The target is oxidized purine nucleoside triphosphate hydrolase.

Target sequence: MEKKDTKKVLHTLVIIHDHPRVLLGMKKRGFGQGRWNGFGGKLENGESIEEAAKRETFEEAGIRISDMDKIGILDFEFDGKEEGLEVHLFKAKSFYGNPIESEEMSPRWFFMEEIPFAMMWPDDRYWFPFFIRNKKFRAKFKFGEGDKIIGYDLNEVKNL

Starting nanobody binder, numbered sequentially along the chain: QWQLVESGGGLVQAGGSLRLSCTASGFTISTRNMAWYRQTAGNEREWVAFINIGSETLYAKSVKGRFTISRDNAKNTVYLQMNSLKPEDTAVYYCATRIGRGSFFSSERYWGQGTPVTVSS

Co-folded model of the target and the binder:
Amino acid sequence: MEKKDTKKVLHTLVIIHDHPRVLLGMKKRGFGQGRWNGFGGKLENGESIEEAAKRETFEEAGIRISDMDKIGILDFEFDGKEEGLEVHLFKAKSFYGNPIESEEMSPRWFFMEEIPFAMMWPDDRYWFPFFIRNKKFRAKFKFGEGDKIIGYDLNEVKNL
Amino acid sequence: QWQLVESGGGLVQAGGSLRLSCTASGFTISTRNMAWYRQTAGNEREWVAFINIGSETLYAKSVKGRFTISRDNAKNTVYLQMNSLKPEDTAVYYCATRIGRGSFFSSERYWGQGTPVTVSS
């Protein structure tokens, strides 16, 4: 059957915001290697999205989140791939611990004016203004060859 | 070449305790985050506990306060101390570590053989 519904795998993404800085990690291996990103991954069996967000952040950066807000839901499609992502984006403002390197990520603080968008996934510059201003949003991004955005839709929303 | 071998499982009465061990060979755990998972009959594996290279820990809600993960890097071994056991804790317990060869958007995990735990009422 030729359904157009791309299978979407649930993922979490957390960016720690300790104004005027955000914590990002350099992805050390696998998909997205060589790019700065937030912390996250797939849900484990039996986890809520919030539990997964906290576990992945601790696993990748050693940071314990005590409070976070969901800021966005991003749907990603990749041209020529059967699976896409549904990413639940959180802002964490209450946390404990100092960032430590993991097998996956090398964390670093960035001031807002120094966020390295050129070394991040190209969608980040589109939604980061919403994230910074605490504006809830839904987005869809379609990536083509060379990790180029070939289509997108981005809207502020009242509820997620 | 890589091997994770769990031991210490068995039959125990509800309210009892068990200590599981997971010994690694072919690699050293000192530079790796380690985890325990469990699998009940007919279900997928679920995460139980996590310990990072600095020995900081995180627990699934269902076991927090009852289970303690620890590591002994000199013995290349991770432990799971399980106290106040309940019948719901009956499962095969596995230790695991990330290996970085994962598909698409997540890392693969390397799994041990598993050690069965039965908690009788």

All structures and binding outcomes are computational predictions, and none has been measured.

With p.Arg32His, the first candidate is predicted to bind less avidly than the starting design. In CDR1, Arg32 only grazes target Glu103, and the histidine variant cannot be placed reliably. Losing a positive charge near this glutamate may matter, but so slight a contact explains little. The starting sequence remains the working design.

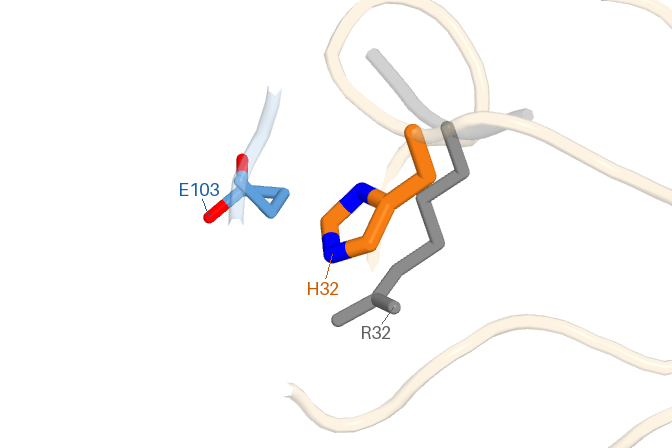
The p.Arg32His site with target Glu103, showing the old side chain in gray, the new one in orange and the target in blue. Here and below, any dashes link polar atoms that lie close in one sampled model; the description keeps to bonds found in a majority of the models.

The modelled interaction of the p.Arg98Tyr variant loses much strength against the working design. CDR3 Arg98 forms salt bridges with target Glu56, Glu59 and Glu60 and rests against Glu104. The variant has no dependable pose, plausibly because neutral tyrosine cannot balance this acidic cluster. Arg98 stays.

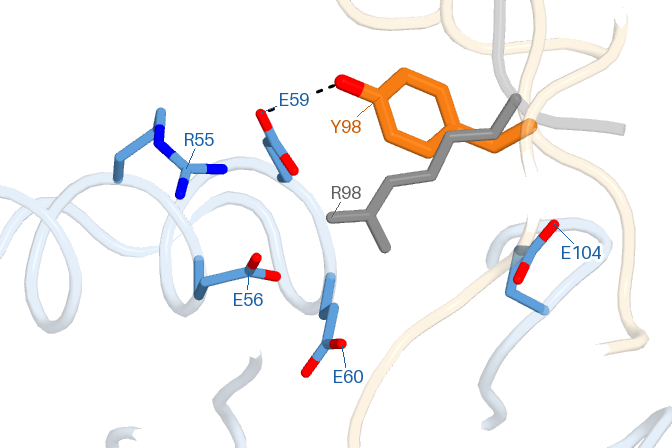
The p.Arg98Tyr site with target Arg55, Glu56, Glu59, Glu60 and Glu104.

For predicted binding, p.Ser107Ala is neither a gain nor a loss. Removing this CDR3 hydroxyl ends a hydrogen bond to target Glu104, while the backbone of binder Phe104 gains one to target His11, perhaps in compensation. The mutation is not kept.

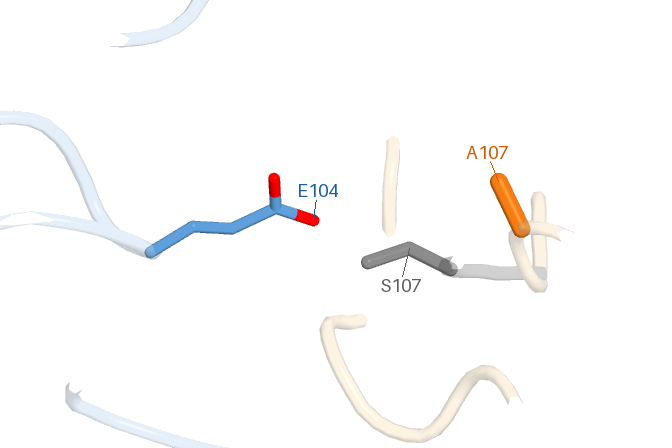
The p.Ser107Ala site with target Glu104.

With p.Ile53Arg and p.Leu58Phe, the binder is expected to bind much as before. In CDR2, Ile53 only brushes target Glu101, whereas arginine hydrogen-bonds to that residue's backbone and meets target Ile100. Phenylalanine preserves the leucine's contacts with target Arg55 and Phe58 and adds Lys54. The extra contacts bring no evident benefit, and neither mutation is retained.

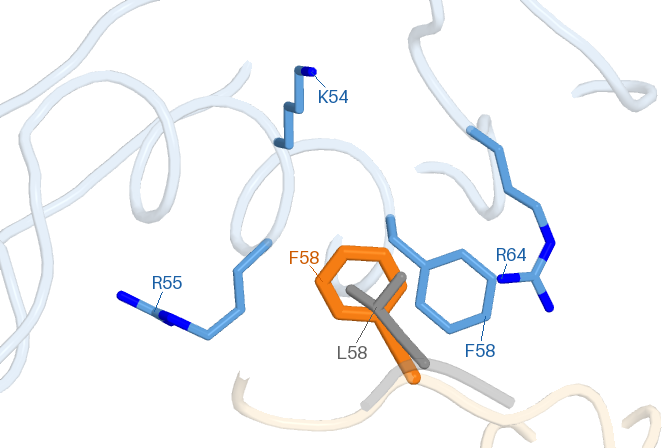
The p.Leu58Phe site with target Lys54, Arg55, Phe58 and Arg64.

The p.Phe104Trp variant roughly keeps the computed strength of the working design. This CDR3 phenylalanine lies against target Phe31 and Phe78, and the larger indole also reaches Lys81 and Leu85. The largely hydrophobic patch seems to accept either ring. Phenylalanine stays.

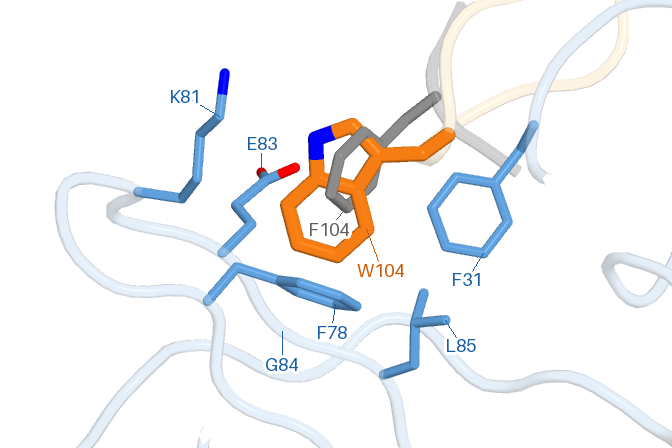
The p.Phe104Trp site with target Phe31, Phe78, Lys81 and Leu85.

In terms of predicted binding, p.Asn52Tyr is a large step backward. CDR2 Asn52 makes glancing contact with target Phe58, Gly62 and Ile100, and no reliable pose emerges with tyrosine. A bulky ring may simply not fit among these neighbors. The candidate is dropped.

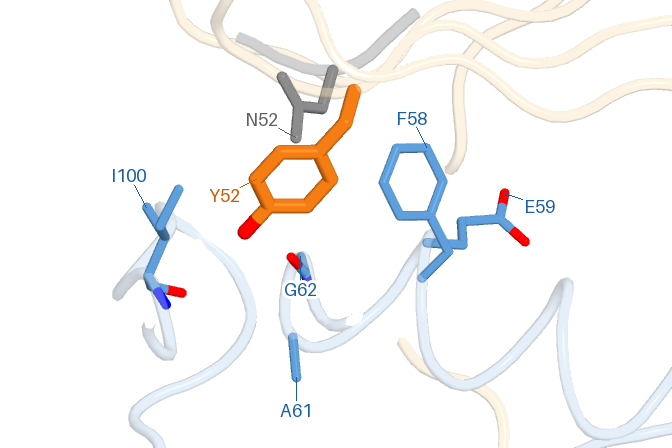
The p.Asn52Tyr site with target Phe58, Gly62 and Ile100.

With p.Gly54Arg, the binder is predicted to bind far more avidly. The CDR2 glycine has no lasting target contact, whereas arginine hydrogen-bonds to the backbone of target Asn98 and lies along Ile100. A long side chain probably helps by reaching surface that glycine leaves unused. This candidate becomes the working design.

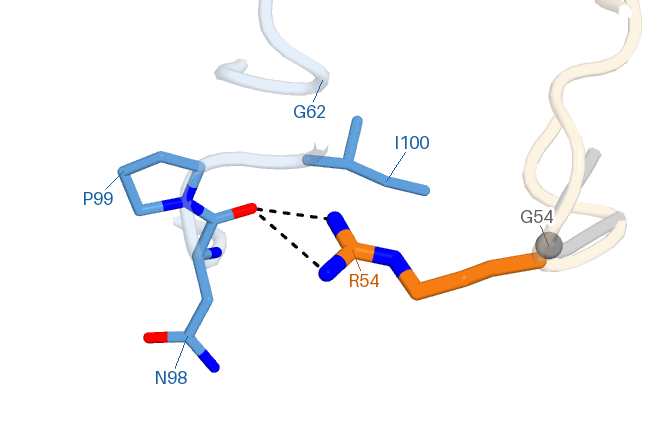
The p.Gly54Arg site with target Gly62, Asn98, Pro99 and Ile100.

The modelled interaction of the p.Phe105Arg variant is about as strong as that of the working design. CDR3 Phe105 contacts target Phe78, Glu83 and Leu85. Arginine instead hydrogen-bonds to target Asn37, leans on Trp121 and forms salt bridges with Asp123 and Asp124. Binder Phe104 also gains contact with target Phe76 and Phe143, while binder Arg98 loses its packing against target Glu59. The exchange appears even, and Phe105 stays.

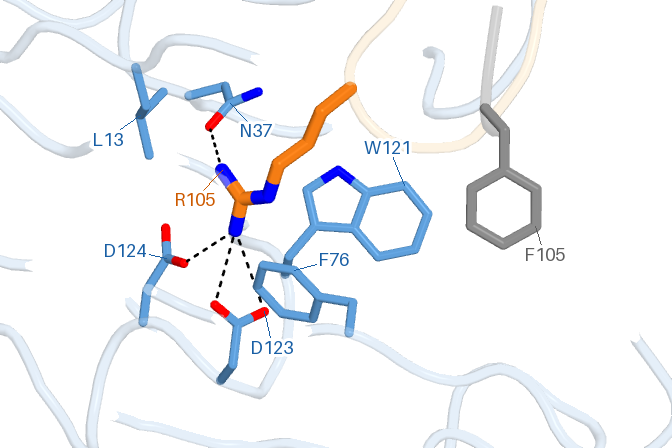
The p.Phe105Arg site, with the old binder superposed on the new pose, and target Asn37, Trp121, Asp123 and Asp124.

For computed binding, p.Leu58Asp is a step backward. Binder Leu58 touches target Arg55 and Phe58, but aspartate keeps only the latter contact. Target Glu59 also loses its packing with binder Arg98 and its salt bridge with binder Arg109. Since phenylalanine was tolerated here alongside another mutation, the position seems to prefer a nonpolar group to a short, charged one. Leucine is kept.

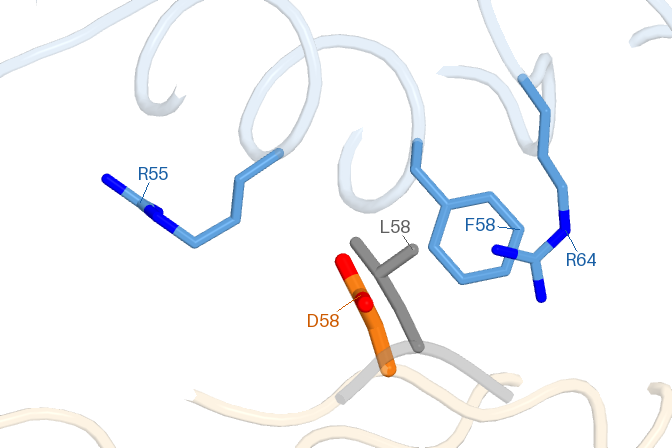
The p.Leu58Asp site with target Arg55, Phe58 and Arg64.

With p.Glu56Tyr, the binder is expected to bind far less avidly. Both side chains at this CDR2 position touch target Phe58. Elsewhere, binder Arg54 loses its hydrogen bond to target Asn98, and binder Arg98 its packing against target Glu59. The ring may disturb the surrounding fit, although these changes do not fully explain so large a drop. The mutation is discarded.

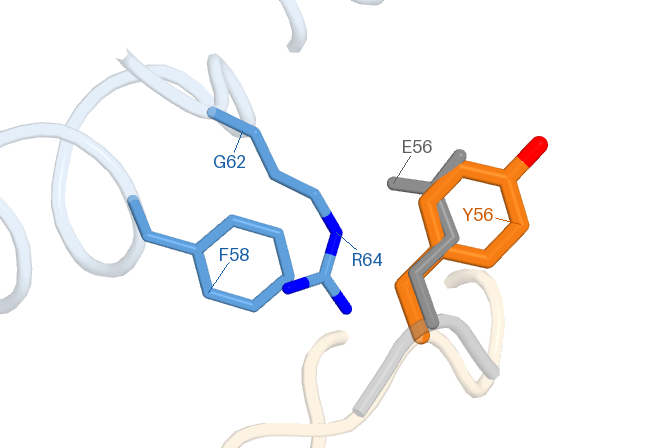
The p.Glu56Tyr site with target Phe58, Gly62 and Arg64.

The variant carrying p.Gly100Ala and p.Gly102Arg gains predicted strength over the working design. In CDR3, alanine trades the glycine's backbone hydrogen bond with target Gly30 for contact with Arg29, while position 102 only skims target Phe31 before and after. Between them, binder Arg101 gains a hydrogen bond to target His11 and a backbone-to-backbone bond with Phe31. Replacing flexible glycines may settle the loop, but neither mutation can be credited alone. Both enter the working design.

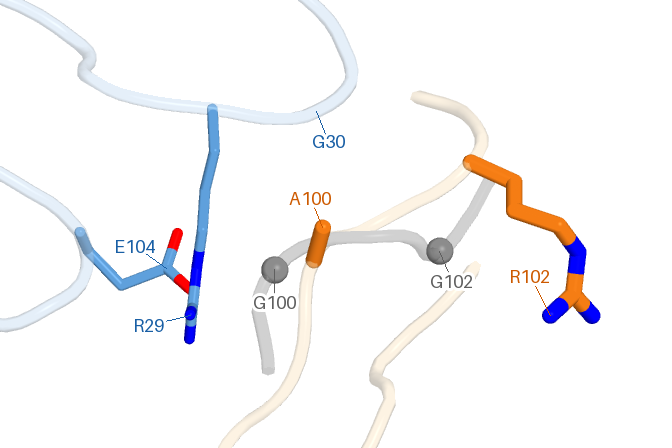
The p.Gly100Ala and p.Gly102Arg sites with target Arg29, Gly30 and Glu104.

In terms of modelled binding, p.Asn33Val is an improvement. CDR1 Asn33 hydrogen-bonds to target Glu103 and the backbone of Glu59, whereas valine bonds only to Glu103, through its own backbone. Meanwhile, binder Trp47 gains a hydrogen bond and close contact with target Glu47, and binder Phe50 reaches target Arg55. The benefit may thus be indirect, with the compact, branched valine helping to seat these rings. The mutation is carried forward.

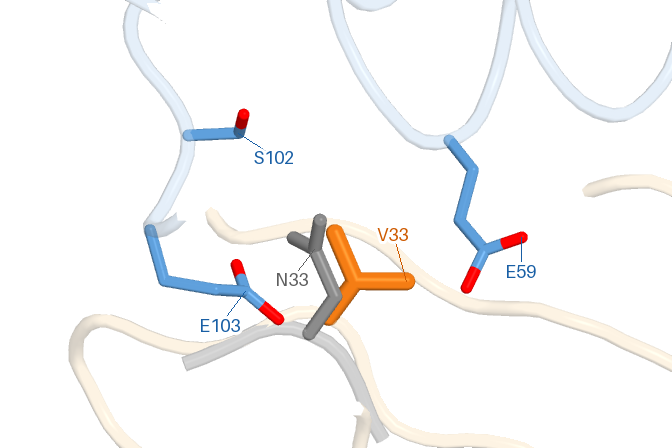
The p.Asn33Val site with target Glu59, Ser102 and Glu103.

With p.Ser103Asn, the binder is predicted to bind about as before. The CDR3 serine hardly meets target Phe31, and asparagine makes no persistent contact. Binder Arg101 loses its bonds to target His11 and Phe31, and binder Arg98 its backbone bond to target Arg29. Possibly offsetting this, target Glu104 gains a salt bridge with binder Arg98 and a hydrogen bond with binder Ser107. The working design is unchanged.

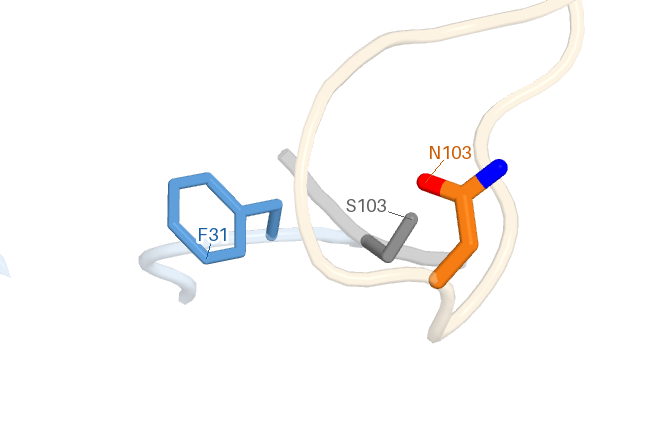
The p.Ser103Asn site with target Phe31.

The variant with p.Arg32Lys and p.Arg54Lys essentially keeps the computed strength of the working design. Binder Lys32, like the arginine, sits near the positive charge of target Arg29, but adds a salt bridge to Glu103. Binder Lys54 still contacts target Ile100 but lacks the hydrogen bond to Asn98. Either that bond is dispensable or the mutations cancel out. Neither is adopted.

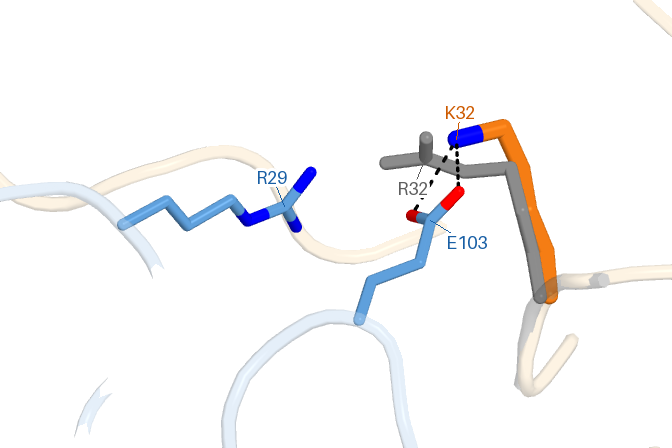
The p.Arg32Lys site with target Arg29 and Glu103.

On the current working design, p.Phe104Trp is again neither a gain nor a loss in predicted binding. Both residues nestle against target Phe31, Phe78, Leu85 and Trp121 and hydrogen-bond through their backbone to His11. The larger ring finds no new partner and is not retained.

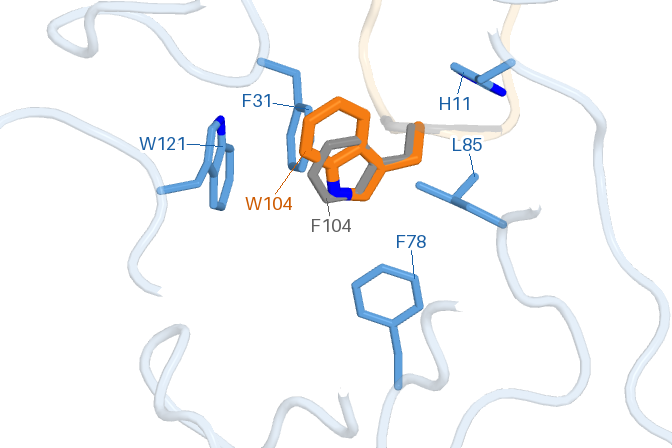
The p.Phe104Trp site with target His11, Phe31, Phe78, Leu85 and Trp121.

With p.Thr57Lys, the binder is expected to bind much as it did. Threonine and lysine at this CDR2 position both hydrogen-bond to target Arg64 through their backbone, which probably explains why the swap matters little. Threonine stays.

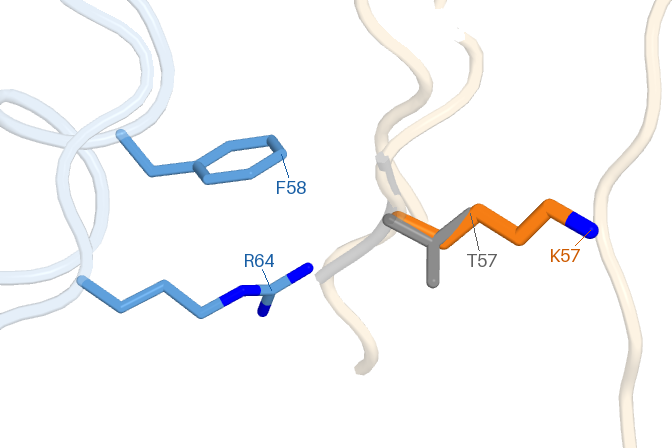
The p.Thr57Lys site with target Phe58 and Arg64.

The best design overall carries p.Asn33Val, p.Gly54Arg, p.Gly100Ala and p.Gly102Arg. It is predicted to bind far better than the starting design, and its interface is modelled with confidence.

Final sequence: QWQLVESGGGLVQAGGSLRLSCTASGFTISTRVMAWYRQTAGNEREWVAFINIRSETLYAKSVKGRFTISRDNAKNTVYLQMNSLKPEDTAVYYCATRIARRSFFSSERYWGQGTPVTVSS

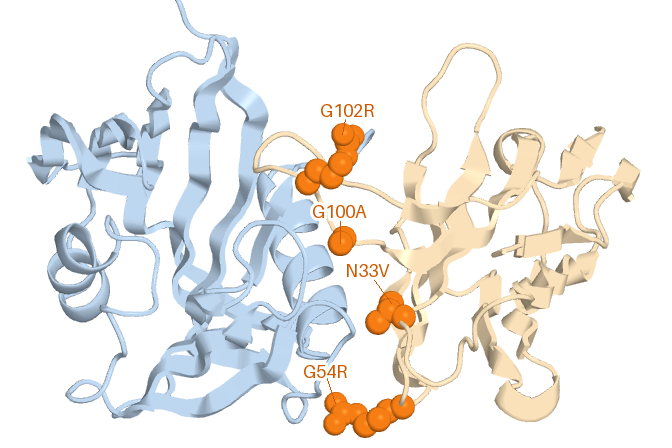
The whole final complex, with the target in pale blue, the binder in pale orange and the side chains that differ from the start as orange spheres.

Against this target, the predictions favor a binder with arginine at position 98, facing target Glu56, Glu59 and Glu60, and a long, basic side chain at 54, reaching target Ile100. They also favor valine at binder position 33, and Ala100 together with Arg102. Either phenylalanine or tryptophan at 104 suits the hydrophobic patch around target Phe31 and Phe78, while a nonpolar residue at 58 appears to suit the target helix bearing Arg55 and Phe58. Binder Tyr37, Trp47, Phe50 and Arg109 also line the interface, although no mutation tests them. Positions 57, 103, 105 and 107 tolerate the substitutions tried.

In the binder, the predictions argue strongly against tyrosine at 52, 56 or 98, and also against histidine at 32 and aspartate at 58. Added contacts alone do not ensure better predicted binding, so each mutation is best judged by its effect across the whole interface.